# Mutating a minibinder against an anti-sigma factor antagonist

The target is an anti-sigma factor antagonist: MSPRYGTRFADTGATATLLRITTTTGSGAARIVHLNGQVDQDQRLRLESALERAVADRPPRLVVDLAGLGFCDSTGLNALLKTRIAARAAGLPLVLAAPTSQTRRLLEITGADEVFTIYDSVRAALADTAAHTE

The starting design is this 84-residue minibinder: PLINSEYLNLALAFLPDEGGDPEEELRSAFERMAKAPQKYFSPSVRRARERFASASPEEQERMIQEAREELRAQRAYIRSLKNQ

Here is the predicted structure of the unmutated complex.
Amino acid sequence: MSPRYGTRFADTGATATLLRITTTTGSGAARIVHLNGQVDQDQRLRLESALERAVADRPPRLVVDLAGLGFCDSTGLNALLKTRIAARAAGLPLVLAAPTSQTRRLLEITGADEVFTIYDSVRAALADTAAHTE
Amino acid sequence: PLINSEYLNLALAFLPDEGGDPEEELRSAFERMAKAPQKYFSPSVRRARERFASASPEEQERMIQEAREELRAQRAYIRSLKNQ
């Protein structure tokens, strides 16, 4: 369950984990990292480690799925920017998919929307096999 | 990371879905954060909100202005990445 300020947590979180990170493989062998929950400074190391491993695996393409990320602050943004730098150094196309309105607004306010390719859905990200236009 | 202010991080999470100039919207974000119902917050978020809410109006204004300066610096950093 992702909190919003002024929104009650669901009491059914059995693991008490605020961020769940899973990885799947999509069309074209694209690596998809799914973020579910929330990201603040307490999740920094887990998030950075997962993204770092995804880059190190050198998939043909990396998609970060933001659909389940209900809360994201600059900790999450900085992890994404760090990952962008590493992906570019490795020649790895990196795109973002399905940001919530809160996360999209964070990207817009900081100007990060100008340095990432962002799709409205994971399906759209996987359908676009064109070269990354950053 | 350039954005390391606990208050700026929280204020960004309270930005409206649509709006104008980001720096002008930070005041509204801080005000929204301070007025949000406190049904459920993490300990670090709760402490930051309480510190802002308990600060004098002058201190709150300084915190907002510092957040604007940090946002400006973060935007400049991100713009510099476009050339990499």

All structures and changes in binding described here are computed predictions, and none has been measured.

## The binder's N-terminus, the loop after helix 1, and helix 3

Against the target, the D17E variant is predicted to perform on par with the starting design. Binder position 17 lies in the loop after helix 1, and either acid only grazes target R105. The pose shifts and binder L2 picks up target L81, but the extra methylene brings no evident benefit, so the starting design remains the current lead.

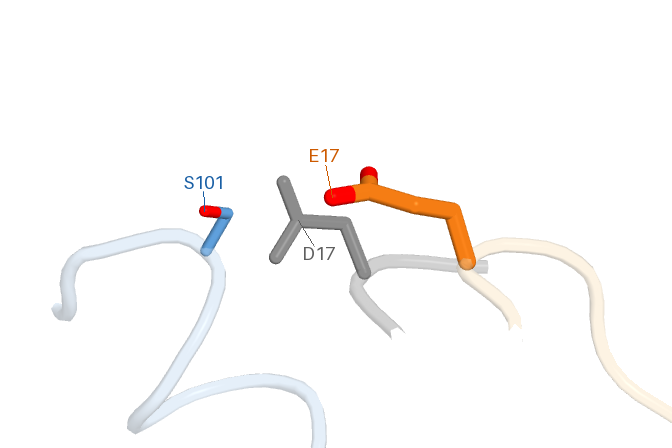
D17E near target S101, with the old side chain in gray, the new one in orange and target residues in blue. Dashes in these pictures mark polar contacts in a single prediction; the text counts only contacts that most of the models share.

All told, the I3F/V45I variant is predicted to bind more strongly, and it becomes the current lead. In the binder's N-terminal loop, the backbone hydrogen bond from position 3 moves from target S74 to N78 as the pose shifts. On helix 3, V45 had no consistent contact, whereas the longer I45 reaches target F71. Binder L12 and L15 also gain packing on target D73 and R105, respectively. Added packing is a plausible explanation, but neither mutation can be credited alone.

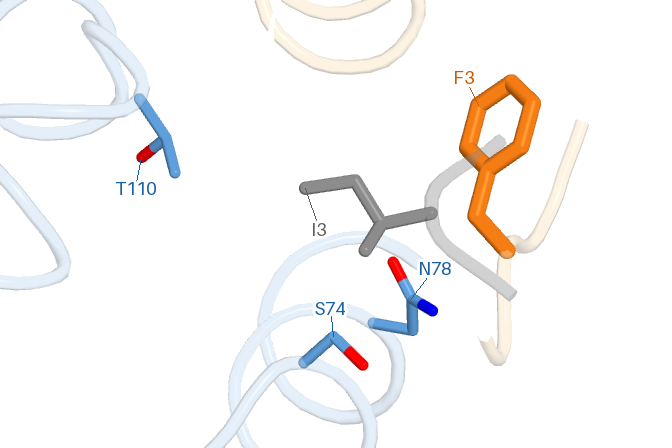
I3F with target S74, N78 and T110.

## Helix 4, the loop after helix 1, and helix 3

The Q74K change seems to hurt predicted binding. Q74, on binder helix 4, sits lightly against target S74, L77, N78 and T110, while lysine makes no lasting contact. A neutral amide may suit these uncharged surroundings better than a positive charge does. Q74 stays.

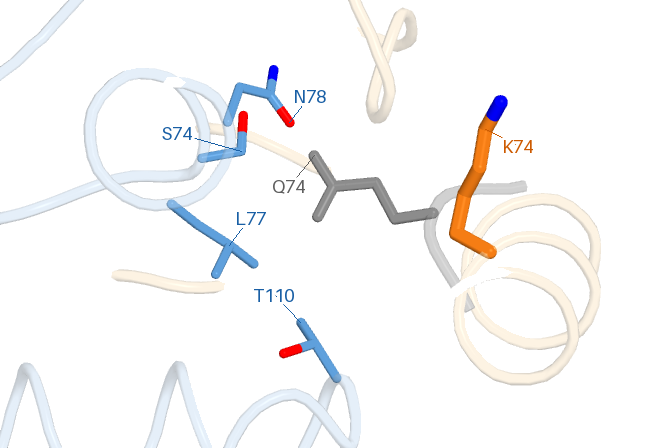
Q74K with target S74, L77, N78 and T110.

Introduced into the binder, E18D/G20T gives a lower predicted affinity than the current lead and is dropped. Both loop positions lose their faint contact with target R105. Binder D17 gains a salt bridge to that arginine, but L15 stops packing on it and L12 leaves target D73. Replacing a flexible glycine with a branched threonine might reshape the loop, although the shorter acid could also be responsible.

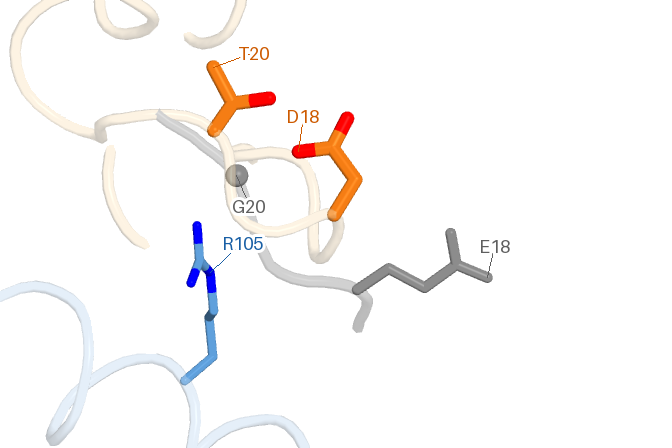
E18D/G20T with target R105.

In the S44Q/L81R variant, the binder's modelled hold on the target is weaker. S44, on helix 3, hydrogen-bonds to target Q41 and D42 and packs on Q41, while glutamine only brushes them. Near the end of helix 4, binder R81 makes a backbone hydrogen bond to target R84, where leucine had little contact. The pose shifts, and binder N9 and L12 both lose target D73. These losses may outweigh the new bond, and neither mutation is kept.

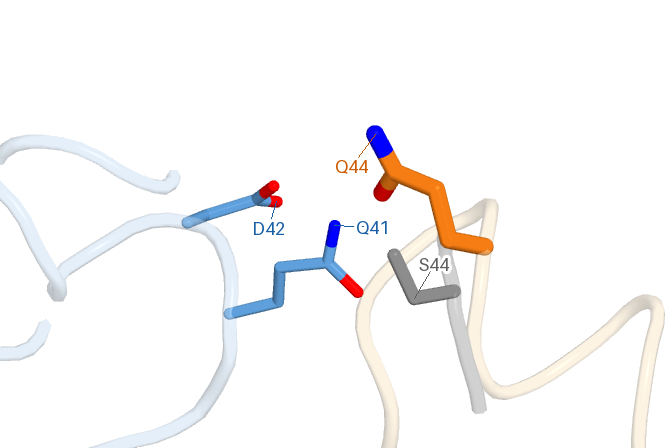
S44Q with target Q41 and D42, the old binder superimposed on the new pose.

The model says R75V/K82Q weakens the interface, so the current lead stands. Both positions are on binder helix 4. Valine still packs on target T110 but cannot replace the hydrogen bond from R75 to the backbone of target I109. Glutamine still packs on target V115 but loses the salt bridge and packing that K82 had with target E114. Either missing polar interaction could account for the decline.

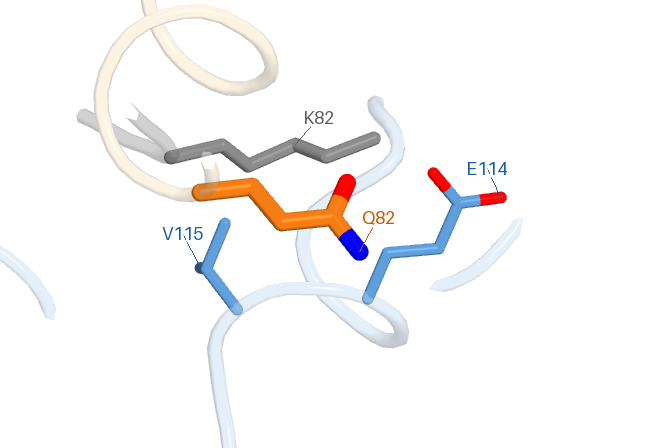
K82Q with target E114 and V115.

Against the target, the S44R variant is predicted to outperform the current lead and takes its place. Serine's hydrogen bonds to target Q41 and D42 give way to packing along target D40, Q41 and D42, plus a salt bridge to D42. A long, positive side chain is a natural match for this acidic loop, which likely explains the gain. Binder F3 also picks up a backbone hydrogen bond to target S74.

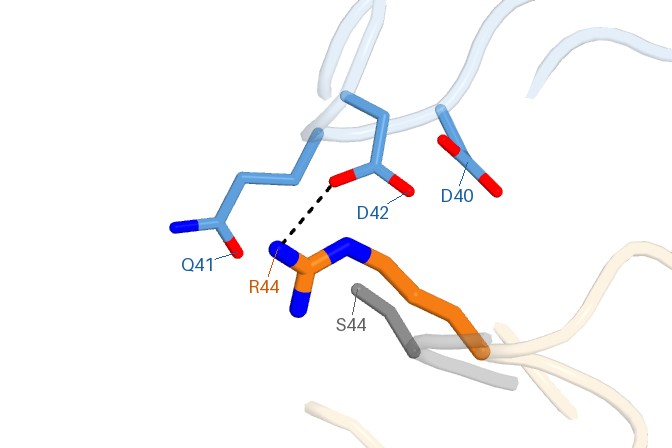
S44R with target D40, Q41 and D42.

## Around target I109 and T110

All told, the L15F variant is expected to bind more weakly than the current lead. Binder L15, in the loop after helix 1, packs on target R105 and I109. Phenylalanine keeps I109 and makes a backbone hydrogen bond to target R4, but gives up R105. The pose shifts, taking binder N9 and L12 off target D73. The ring probably fits this spot less well, and leucine is retained.

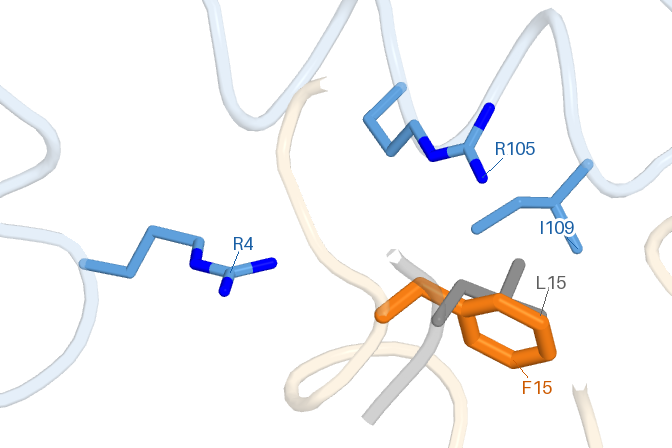
L15F with target R4, R105 and I109.

The L71F change seems to hurt predicted binding badly and is discarded. Leucine and phenylalanine at this position on binder helix 4 both pack on target I109 and T110, so the local partners don't explain the result. However, the pose shifts, and binder F3 and N9 lose hydrogen bonds to target S74 that involve backbone atoms. My guess is that the ring can only be accommodated by displacing the binder.

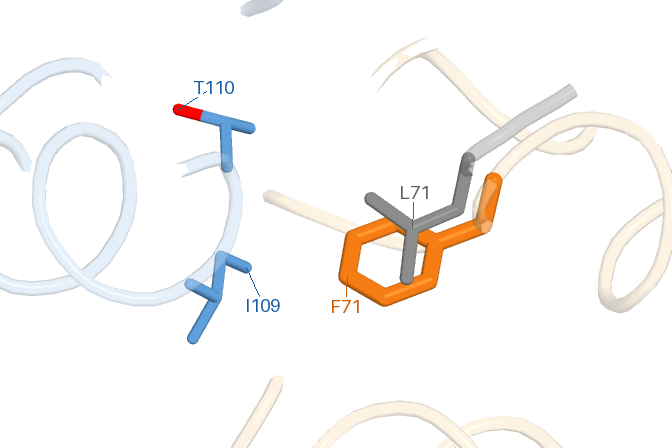
L71F with target I109 and T110.

Introduced into the binder, P22Y/I78L gives a predicted affinity that is severely compromised, and neither mutation carries forward. On helix 2, tyrosine packs on target I109 just as proline did. On helix 4, I78 nestles among target L81, T110, A112 and V115, while leucine trades V115 for G111. The pose moves, and binder L12 loses target D73 and Q102. The hydrophobic patch may prefer isoleucine's shape, but swapping a rigid proline for a large ring could be equally disruptive.

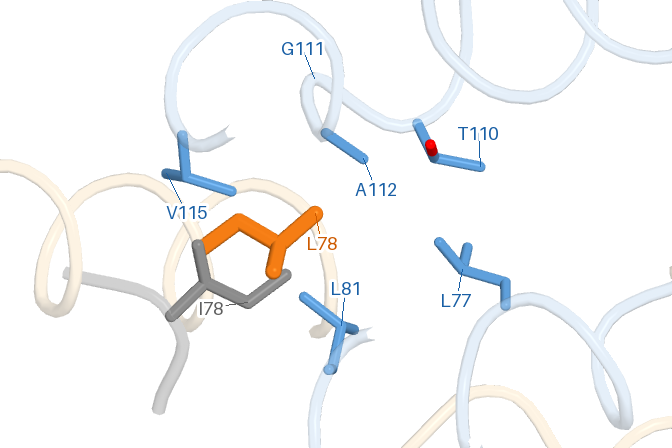
I78L with target L77, L81, T110, G111, A112 and V115.

In the R75W variant, the binder's predicted hold on the target is far weaker. Tryptophan packs on target T110 but, like valine earlier, loses the hydrogen bond to the target I109 backbone. The pose shifts and binder L12 comes off target D73. This time the mutation is isolated, so R75 itself matters, probably because its slender chain can deliver a hydrogen-bond donor to a backbone carbonyl. Arginine stays.

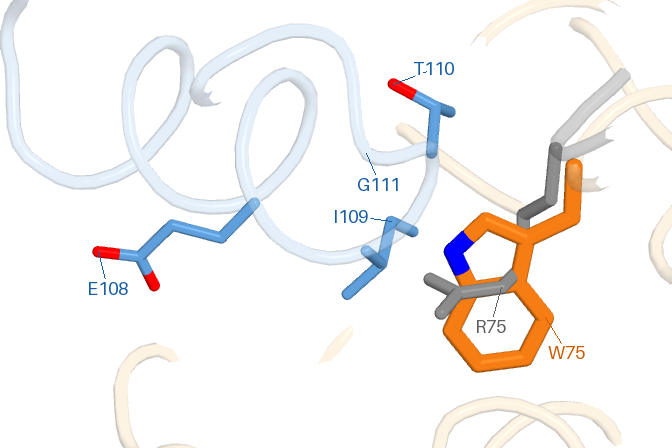
R75W with target E108, I109, T110 and G111.

## The binder's loops and helices 3 and 4

The model says D17E/F41Y strengthens the interface, making this variant the current lead. In the previous lead, binder D17 hydrogen-bonds to target S101, whereas E17 only skims S101 and R105. Binder position 41, in the loop before helix 3, has no persistent target contact as either phenylalanine or tyrosine. The contacts don't explain the gain. D17E alone was neutral earlier, which hints at F41Y, but that comparison used a different background.

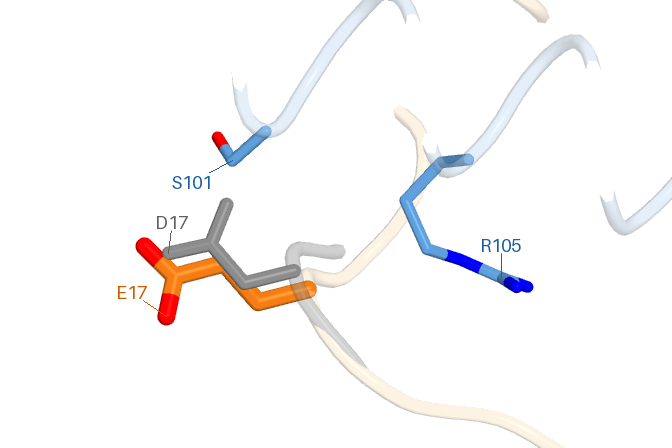
D17E with target S101 and R105.

Against the target, the L15M/R75Y variant is predicted to perform far worse than the current lead and is set aside. Methionine keeps target I109 but loses R105, as phenylalanine did at binder position 15. Tyrosine packs on target T110 and G111 without arginine's hydrogen bond to the I109 backbone. Binder L12 also loses target D73 and Q102. The result fits the earlier ones at both positions, though the cost cannot be divided between them.

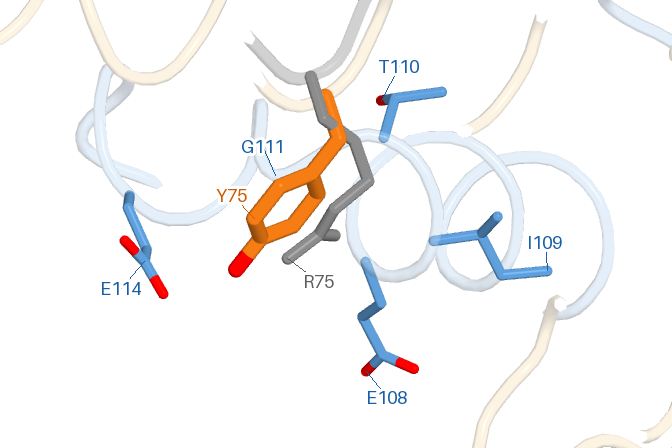
R75Y with target E108, I109, T110, G111 and E114.

All told, the R44S/I45V variant is computed to bind more weakly, so the current lead is unchanged. These mutations restore the starting residues on binder helix 3. Serine hydrogen-bonds to target D40 but gives up arginine's packing along the acidic loop and its salt bridge to D42. Valine still reaches target F71. Since S44R helped on its own, losing the arginine is the likelier cause.

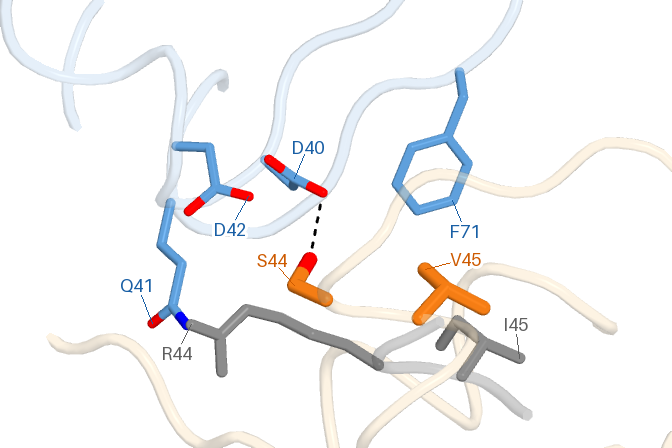
R44S/I45V with target D40, Q41, D42 and F71.

## Helices 1 to 3 and the binder's N-terminus

The L8F/L26I change seems to help predicted binding, and the variant becomes the current lead. On binder helix 1, L8 only grazed target S74, while F8 packs on target L106. Position 26, on helix 2, stays in slight contact with target I109, and binder Q74 gains a hydrogen bond to target S74. An aromatic ring reaching a hydrophobic side chain is the more obvious explanation, but no variant separates the two mutations.

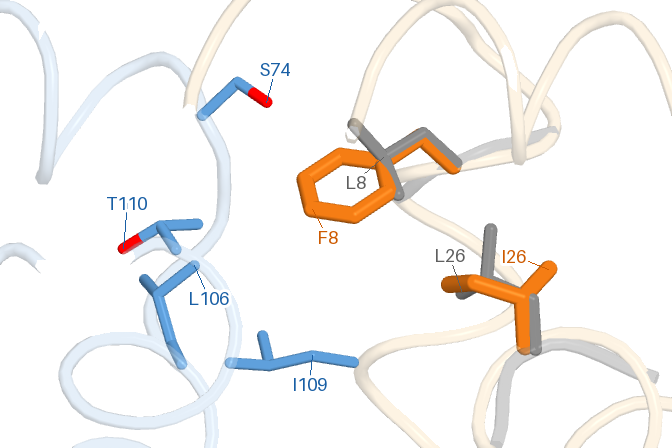
L8F/L26I with target S74, L106, I109 and T110, the old binder superimposed on the new pose.

Introduced into the binder, F3V leaves the predicted affinity about the same. Valine loses the backbone hydrogen bond to target N78 and only lightly touches S74 and N78. Binder N4 and Q74 lose hydrogen bonds too, while binder F8, Y41 and Q74 gain packing on target S74, F71 and L77, respectively. These changes may offset one another. F3 stays, though its ring appears dispensable.

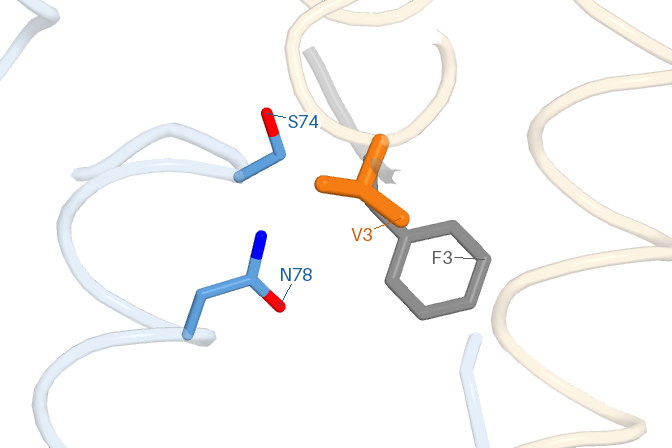
F3V with target S74 and N78.

In the I45V variant, the binder's modelled hold on the target is essentially unchanged. Both side chains pack on target F71 from helix 3, so isoleucine's extra carbon seems unnecessary in this background. That supports attributing the R44S/I45V decline mainly to position 44. The current lead keeps I45.

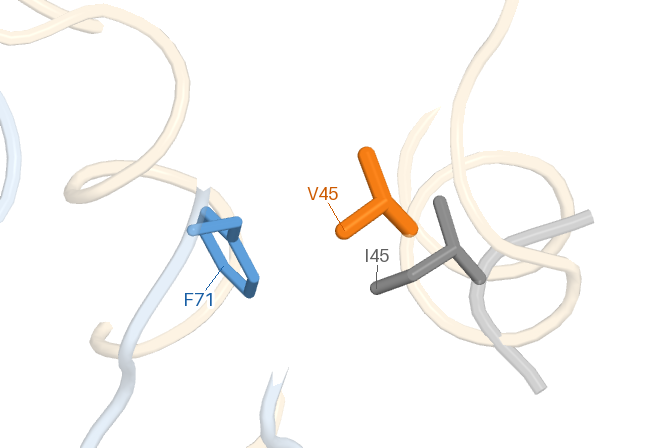
I45V with target F71.

## What the target asks of a binder

The best design carries I3F/L8F/D17E/L26I/F41Y/S44R/V45I. It is predicted to bind far better than the starting design, with a confidently modelled interface.

Its sequence is: PLFNSEYFNLALAFLPEEGGDPEEEIRSAFERMAKAPQKYYSPRIRRARERFASASPEEQERMIQEAREELRAQRAYIRSLKNQ

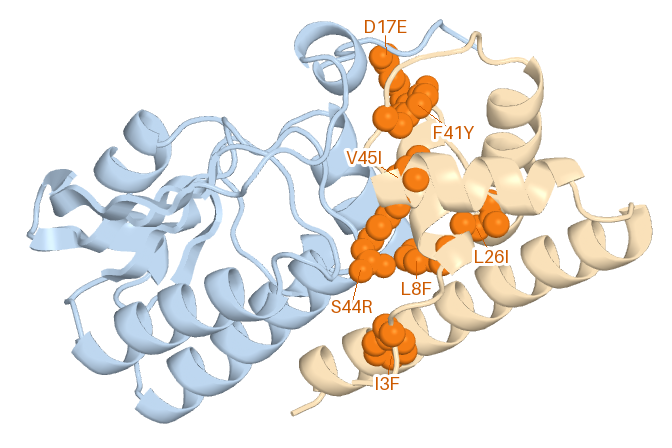
The final complex, with the target in pale blue, the binder in pale orange and side chains that differ from the start as orange spheres.

The predictions favor hydrophobic coverage of the target's L106, I109 and neighboring residues. Binder F8 and L12 cover L106, L15 and L71 rest on I109, and I78 fits among target L81, T110, A112 and V115. Shape appears to matter, since leucine is preferred over phenylalanine at binder positions 15 and 71. Keeping P22 and I78 is prudent, although they were only mutated together.

The predictions also favor specific polar partners. The best supported are binder R44 at the target's acidic D40–D42 loop, R75 at the target I109 backbone, and neutral Q74 rather than lysine beside target S74. In the final model, binder N9 also hydrogen-bonds to target S74, E25 pairs with target R105, and K82 pairs with target E114, but none of these was tested alone.

Binder positions 3 and 45 tolerate valine, and position 17 accepts either acid. The models argue against aromatic rings at positions 15, 71 and 75, and against removing the charge at 44. Watch contacts away from the mutation as well, because most variants with weaker predicted binding also lose the packing of binder L12 on target D73.